The target was a bacterial DUF2383 domain-containing protein.

Target sequence: MIQEDTIKLLRECDAGVAMGISAIDQVMDVAKSQSLRDALARCRAEHDQLQKEIVTALHDFHDEGKEPNPIAQGMSWIKTGAMLTMNESDATIADLITDGCNMGVKSLNRYLNQYEAASEDAKDITKRLIALEEKLAEDIRRFL

Starting minibinder sequence: SSPEEKEALRRLLLRIVYELMDAAFEIIEILVRKARDEGDERARRLARIMRRNLRLFVEDAFNRYGDILSLEERREAERVMNEELERIN

Predicted structure:
């Protein structure tokens, strides 16, 4: 129960942090404003650090983690490509990233409720990932 | 799951994969034309990102669903992708 919920929660965090990194990487090189690129880069670095913590924690349970769903990833970057093809603005980037952040916050809170028996360390990691998504949405809000 | 459920899921997954490939081809073609005809360097960079993501998508989809999708279906999807990306180039 505790170990089962801990592993399941960390696996969802693993998929979520990888999805977040991918979303940032899809738009970083086409962002025009330096302040937008800086916000994305800071958040990407924080995602990298948290990803290492998640991977380390999962390896302690001999678990290789969870990859994002490839169909969901496919739909996501196709939407990104389509919207940026239609409008190359930083506002489009902010719109796409904000939607991803809001979805991430929603999903991670759902997992916290679902895996409530998880260890406090795993819950701490999850809450820090939620805070990171919330901070990114706040930092880029001015570009909407 | 039953063999009938597996066969239905196989057909659905293949349809989804090809629909997403087709959408990607259309977007990439628009971006490549913008890069070529208008000198749009951001379109060139986005097209390169999308080509990479399309290759990863096909690889990841067939890896994840390798118990449902066959190796022959993977080879055909990769052939279609490579031919269309070369045509667009």
């Amino acid at each position: 129960m505790i170990q089962e919920d801990t592993i399941k929660l960390l696996r969802e965090c693993d998929a979520g942090v990888a999805m977040g990194i991918s979303a940032i990487d899809q738009v970083m090189d086409v962002a025009k404003s330096q302040s937008l690129r800086d916000a994305l880069a800071r958040c990407r670095a924080e995602h990298d650090q948290l990803q290492k913590e998640i991977v380390t924690a999962l390896h302690d349970f001999h678990d290789e983690g969870k990859e994002p769903n490839p169909i969901a990833q496919g739909m996501s970057w196709i939407k990104t490509g389509a919207m940026l093809t239609m409008n190359e603005s930083d506002a489009t980037i902010a719109d796409l990233i904000t939607d991803g952040c809001n979805m991430g916050v929603k999903s991670l809170n759902r997992y916290l409720n679902q895996y409530e028996a998880a260890s406090e360390d795993a819950k701490d990691i999850t809450k820090r990932l939620i805070a990171l998504e919330e901070k990114l949405a706040e930092d880029i809000r001015r570009f909407l | 799951s039953s063999p009938e459920e597996k066969e239905a899921l196989r057909r659905l997954l293949l349809r989804i994969v090809y629909e997403l490939m087709d959408a990607a081809f259309e977007i990439i073609e628009i971006l490549v034309r913008k890069a070529r005809d208008e000198g749009d360097e951001r379109a060139r960079r986005l097209a390169r990102i999308m080509r990479r993501n399309l290759r990863l998508f096909v690889e990841d989809a067939f890896n994840r669903y390798g118990d449902i999708l066959s190796l022959e279906e993977r080879r055909e999807a990769e052939r279609v992708m490579n031919e269309e990306l070369e045509r667009i180039n």

All structures and outcomes described here were computed, and none was confirmed by experiment.

The first mutant carried L71P, in the binder's third helix, where the leucine made no steady contact with the target. It showed unchanged predicted binding, and the starting design remained the baseline, the best design so far. The proline made no steady contact either. Proline often disrupts helices, but any disturbance here apparently did not reach the interface.

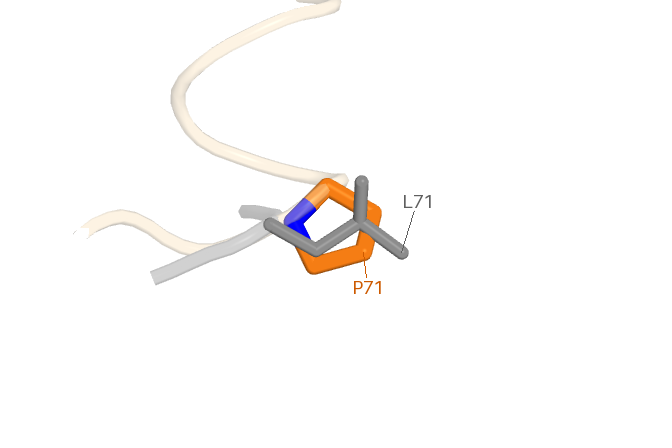
Binder replacement L71P, with the old side chain in gray and the new in orange; target residues, blue in the close-ups, are too distant to be drawn here. These views use one predicted model apiece and draw its polar contacts as dashes; the discussion ignores those that don't recur across predictions.

L46A+R64Q changed two positions in the binder's second helix. L46 had packed against target L84, while R64 had hydrogen-bonded to the backbone of target E67 and P68 and rested on P70. This was likely a far poorer binder than the baseline, and it was set aside. The complex could not be modelled with confidence. Alanine may have been too short to reach L84, and glutamine may have lost the backbone bonds, but the two effects could not be separated.

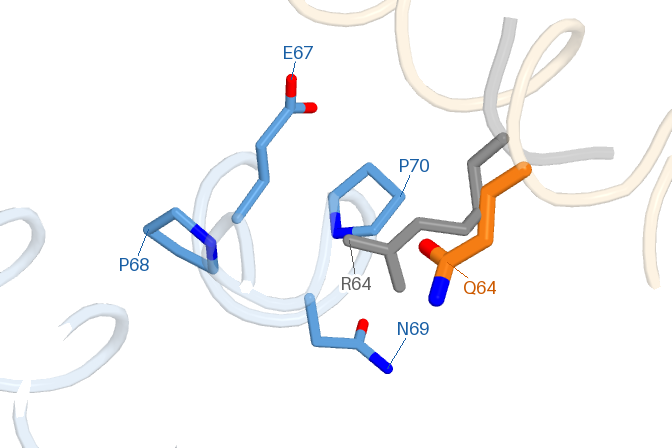
Binder replacement R64Q beside target E67, P68, N69 and P70.

F57H altered a second-helix phenylalanine that lay against target P70, I71, G74 and W77. In the prediction it appeared highly detrimental to binding, and it was not kept. No reliable binding arrangement emerged. Glycine has no side chain, so G74 leaves room on the target helix for a flat ring among nonpolar neighbors. Histidine, smaller and more polar than phenylalanine, probably suited that space poorly.

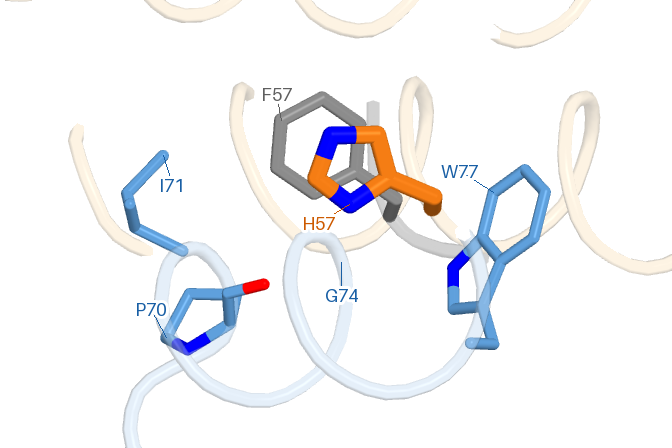
Binder replacement F57H with target P70, I71, G74 and W77.

I27V+F57Y combined a different ring at that position with a replacement in the first helix, where binder I27 packed against target G81 and A82. Compared with the baseline, predicted binding was far worse, and the mutant was dropped. V27 retained the isoleucine's partners, and binder A24 gained contact with target I78. Y57 still touched target P70, G74 and W77 but lost I71. Its hydroxyl may have displaced the ring, although the shorter valine could also have contributed.

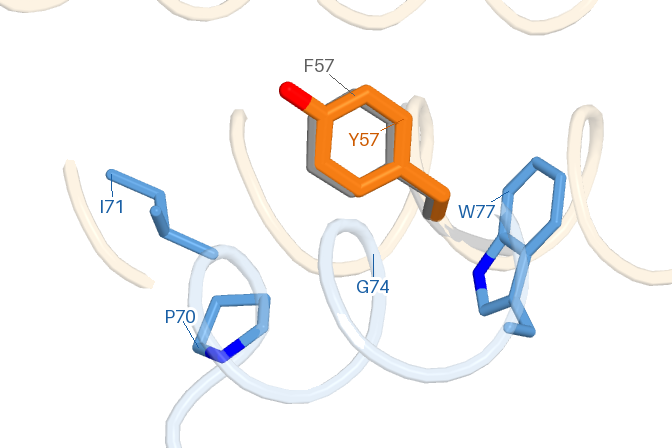
Binder replacement F57Y among target P70, I71, G74 and W77.

I27W, made alone, put the largest side chain in place of the isoleucine facing target G81 and A82. On this prediction, it would make binding much weaker, so I27 stayed. The binder could not be placed confidently on the target. Small residues such as glycine and alanine let helices approach closely, and a bulky indole plausibly prevented that approach.

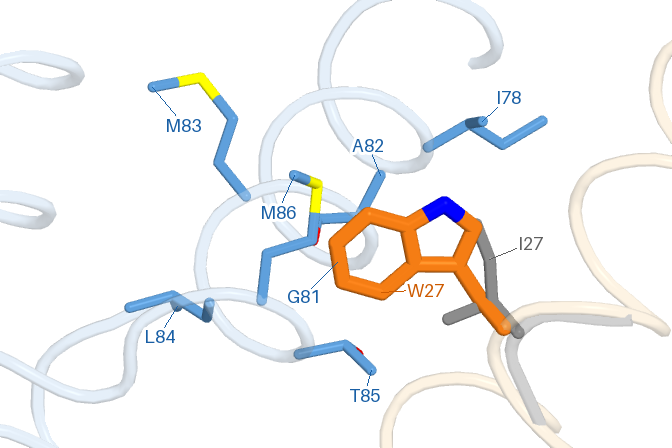
Binder replacement I27W, laid onto the earlier design's pose, with target I78 and G81 through M86.

L31T+R64Y replaced a first-helix leucine that packed against target T85, along with the arginine that bonded to the backbone of target E67 and P68. The model left this binder about as able to bind as before, and the baseline stood. T31 hydrogen-bonded to T85, while Y64 gave up the backbone bonds and lay against target N69 and P70. Binder L20 and A24 also picked up target I71 and I78, respectively. The arginine's bonds thus seemed dispensable, at least when other contacts were gained.

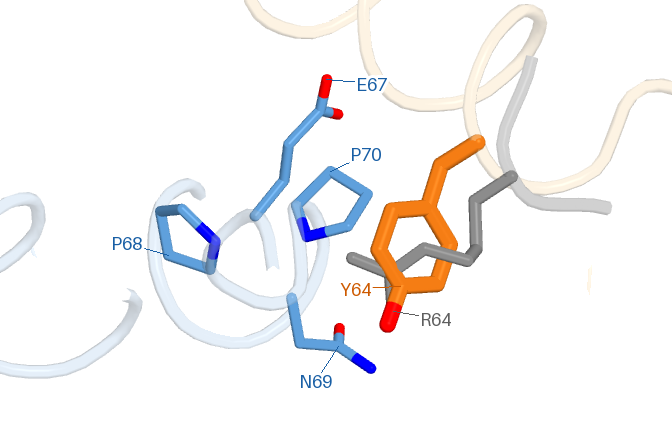
Binder replacement R64Y next to target E67, P68, N69 and P70.

Y65L exchanged a second-helix tyrosine that hydrogen-bonded to target N69. The mutant showed much poorer predicted binding and was discarded. Leucine, whose side chain cannot form hydrogen bonds, made no steady target contact. Nearby, binder R64 gained a salt bridge to target E67, while binder D60 touched target P70 and came close to the like-charged E67. The tyrosine had probably helped position this end of the binder against the target loop.

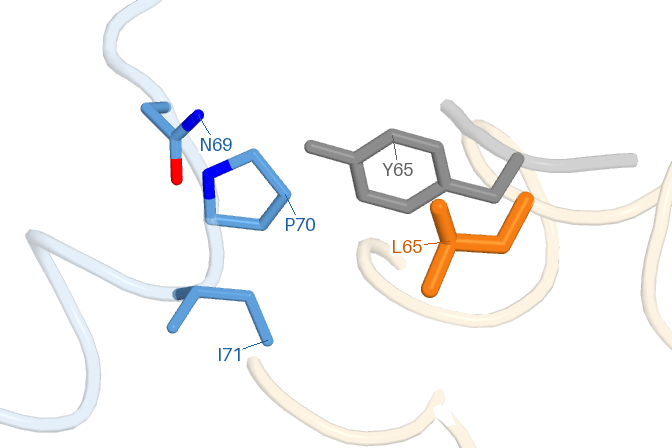
Binder replacement Y65L near target N69, P70 and I71.

N53L changed a second-helix asparagine that packed against target W77. The calculation pointed to a far poorer binder, and the asparagine was retained. There was no dependable model of the complex to explain the loss. Leucine might seem a natural partner for tryptophan, but a flat, polar amide may have fitted beside the ring better than a branched hydrocarbon.

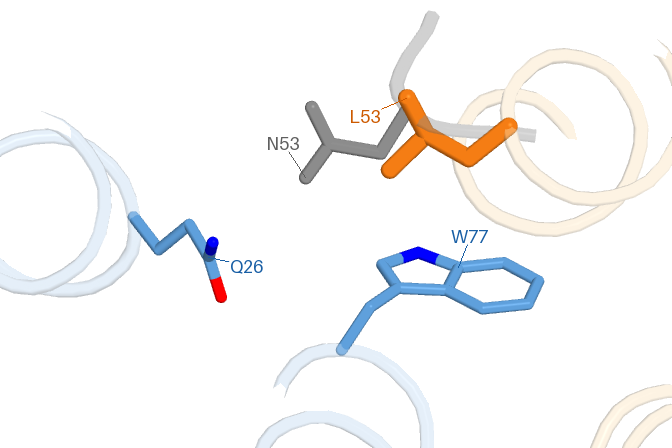
Binder replacement N53L with target Q26 and W77.

A23R lengthened a first-helix residue that touched target I78. It appeared inconsequential for predicted binding and was not adopted. R23 still packed against I78. Arginine can make nonpolar contact through its stem while its charged tip reaches water, which may explain why the extra size was tolerated.

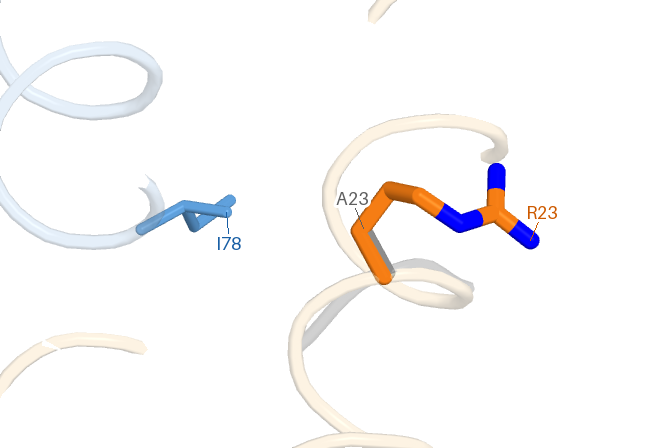
Binder replacement A23R beside target I78.

L31Y+D40K replaced the leucine against target T85 and a binder loop aspartate that sat near the like-charged target E88. Predicted binding fell far below the baseline, and neither replacement was kept. Y31 hydrogen-bonded to the backbone of T85, but K40 found no steady partner. Binder R42 lost its bonds to the backbone of target V30 and E88 and its packing against K32, while binder I27 and R45 gained packing against target I78 and D29, respectively. Either replacement could have disturbed R42, and removing an apparent charge repulsion did not rescue the pair.

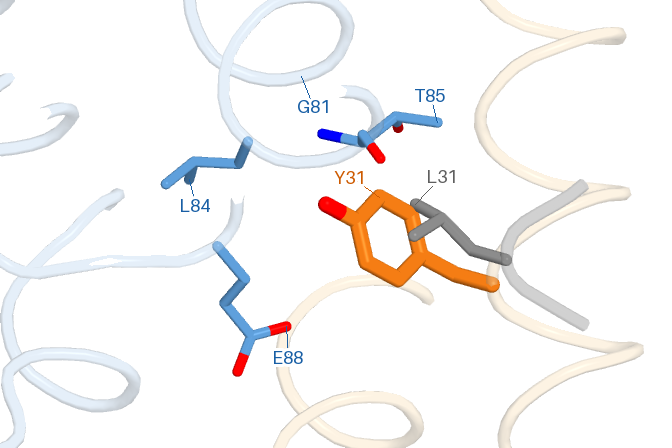
Binder replacement L31Y with target G81, L84, T85 and E88.

M50L changed a second-helix methionine that spanned target W77 and G81. According to the prediction, binding would become much weaker, and the mutant was rejected. L50 kept G81 but lost W77, and contact with target I78 passed from binder L20 to binder I27. Methionine's longer, flexible, unbranched chain probably reached the tryptophan in a way that leucine could not.

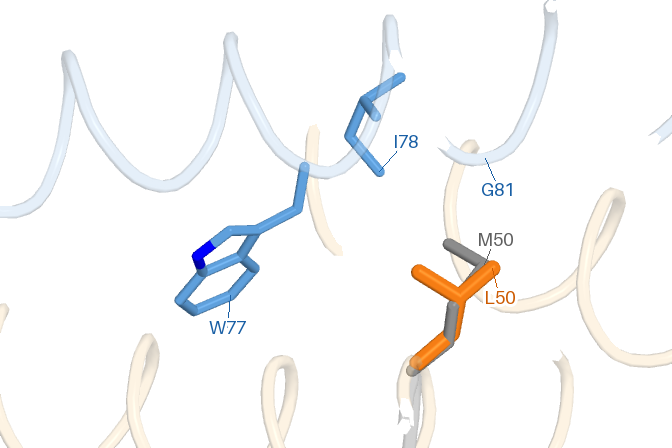
Binder replacement M50L facing target W77, I78 and G81.

F25W+K34R altered two first-helix residues. F25 had no steady target contact, and K34 hydrogen-bonded to the backbone of target T85. The mutant was predicted to be better able to bind, and it became the new baseline. R34 kept the backbone bond, packed against T85 and formed a salt bridge with target E88, while binder A24 gained target I78. W25 made no steady contact. Arginine's broad charged group offered a plausible explanation, but an indirect contribution from the tryptophan could not be excluded.

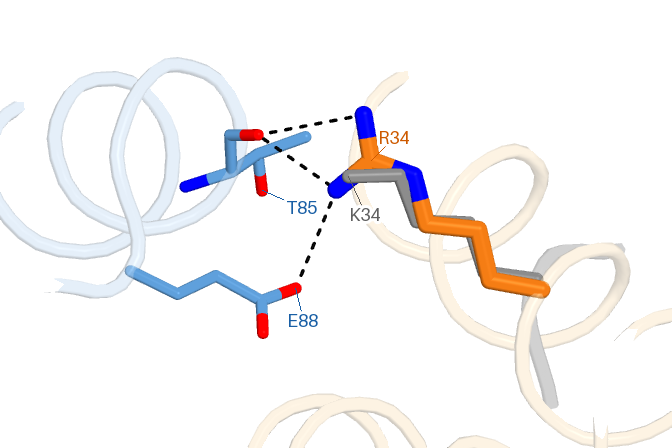
Binder replacement K34R beside target T85 and E88.

L20M changed a first-helix leucine that, in the new baseline, packed against target I71, M75 and I78. The mutant showed essentially unchanged predicted binding, so the leucine stayed. M20 kept those partners and added target G74, while binder F57 lost its contact with G74. The nonpolar packing seemed to have been redistributed without net gain.

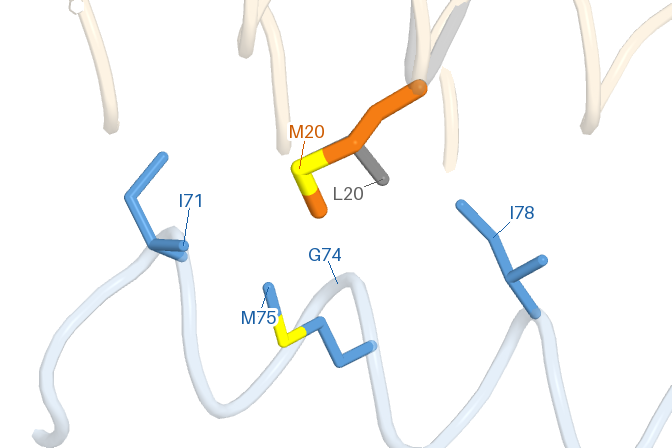
Binder replacement L20M among target I71, G74, M75 and I78.

R45D+R64V removed two second-helix arginines. R45 had hydrogen-bonded to the backbone of target D29, and R64 to that of E67 and P68 while packing on P70. Computed binding was on par with the baseline, which was retained. D45 only grazed target D29 and V30, V64 kept just the P70 contact, and binder R42 lost its bond to the backbone of target E88. These backbone bonds apparently mattered little. With both tyrosine and valine tolerated at position 64, suspicion for the earlier L46A+R64Q loss shifted toward L46A, although it was never tested alone.

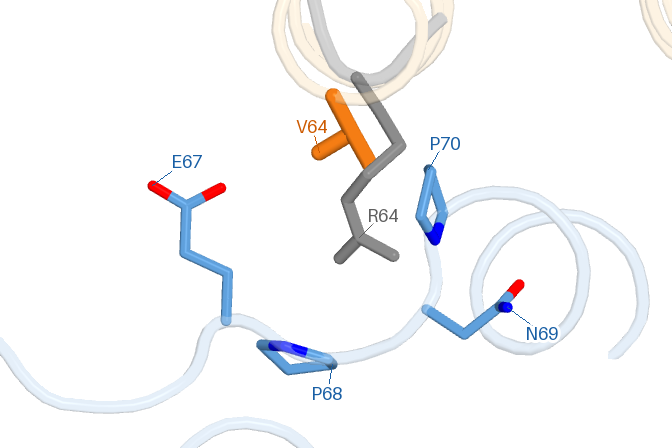
Binder replacement R64V next to target E67, P68, N69 and P70.

N63D introduced a negative charge at a second-helix position with no steady target contact. It appeared to have no appreciable effect on predicted binding and was not carried forward. The similarly sized aspartate also stayed clear of the target, which probably explained the tolerance.

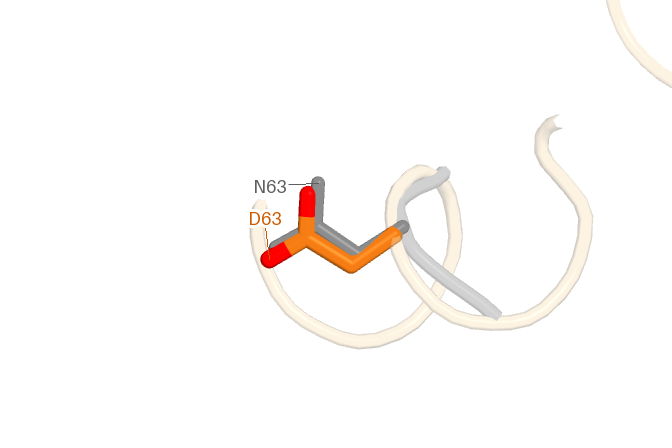
Binder replacement N63D, with no target residue close enough to be drawn.

L56K put a positive charge in place of a second-helix leucine that likewise had no steady target contact. Against the baseline, predicted binding was better, and this mutant became the baseline in turn. K56 made no steady contact either, so direct contacts did not explain the gain. Lysine may simply have suited a water-facing position better than leucine.

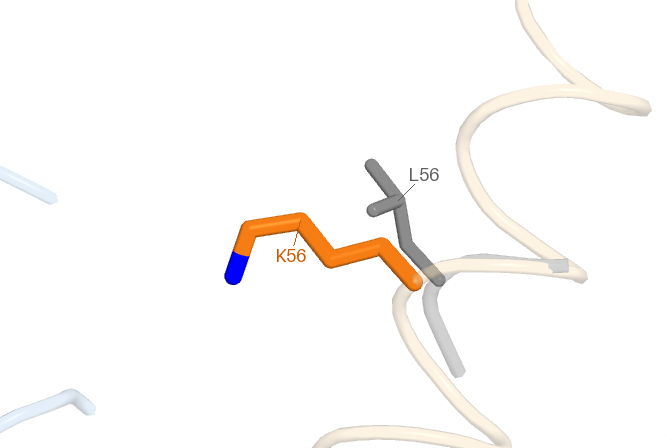
Binder replacement L56K, with no target residue near enough to be shown.

R42D+F57Q changed two second-helix residues. R42 had packed against target V30, K32 and E88, forming a salt bridge with E88 despite the nearby positive charge of K32. F57 had occupied the patch formed by target P70, I71, G74 and W77. On this prediction, the pair would make binding much weaker, and it was not kept. No trustworthy complex was obtained. Aspartate could have repelled E88, and glutamine lacked the nonpolar ring. The result for F57H suggested that the second change might have been enough by itself.

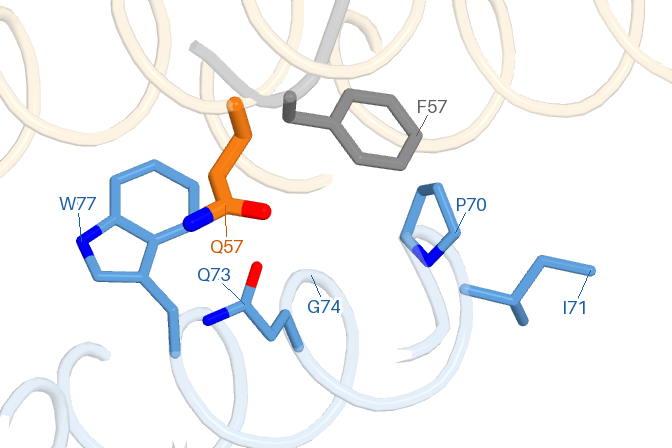
Binder replacement F57Q with target P70, I71, Q73, G74 and W77.

The best design overall therefore carried F25W+K34R+L56K. Its interface was modelled confidently, and its predicted binding was far better than that of the starting design. R34 still packed against target T85 and bonded to its backbone, but its salt bridge to E88 was absent from this model, leaving that interaction uncertain.

Final minibinder sequence: SSPEEKEALRRLLLRIVYELMDAAWEIIEILVRRARDEGDERARRLARIMRRNLRKFVEDAFNRYGDILSLEERREAERVMNEELERIN

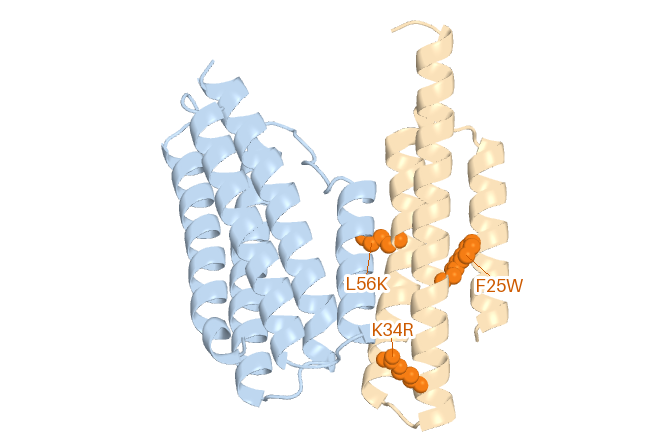
The whole final complex, with the target in pale blue, the binder in pale orange and side chains that differ from the start as orange spheres.

For this target, the predictions favored two binder helices fitted closely along the largely nonpolar surface from target P70 to T85. On the binder, they favored phenylalanine at 57 over target G74, methionine at 50 and asparagine at 53 against target W77, and a medium-sized aliphatic residue at 27 opposite target G81 and A82. Leucine or methionine at 20 covered target I71, M75 and I78, and a hydrogen-bonding tyrosine at 65 met target N69. With less certainty, because they were changed only in pairs, the predictions also supported leucine at 46 against target L84 and arginines at 34 and 42 near target T85 and E88. Lysine was preferred to leucine at 56, off the interface, while binder positions 23, 45, 63, 64 and 71 tolerated substitution. The changes to avoid were a more polar side chain at 57, great bulk at 27, and leucine at 50, 53 or 65, where shape and hydrogen bonding seemed to count for more than hydrophobicity alone.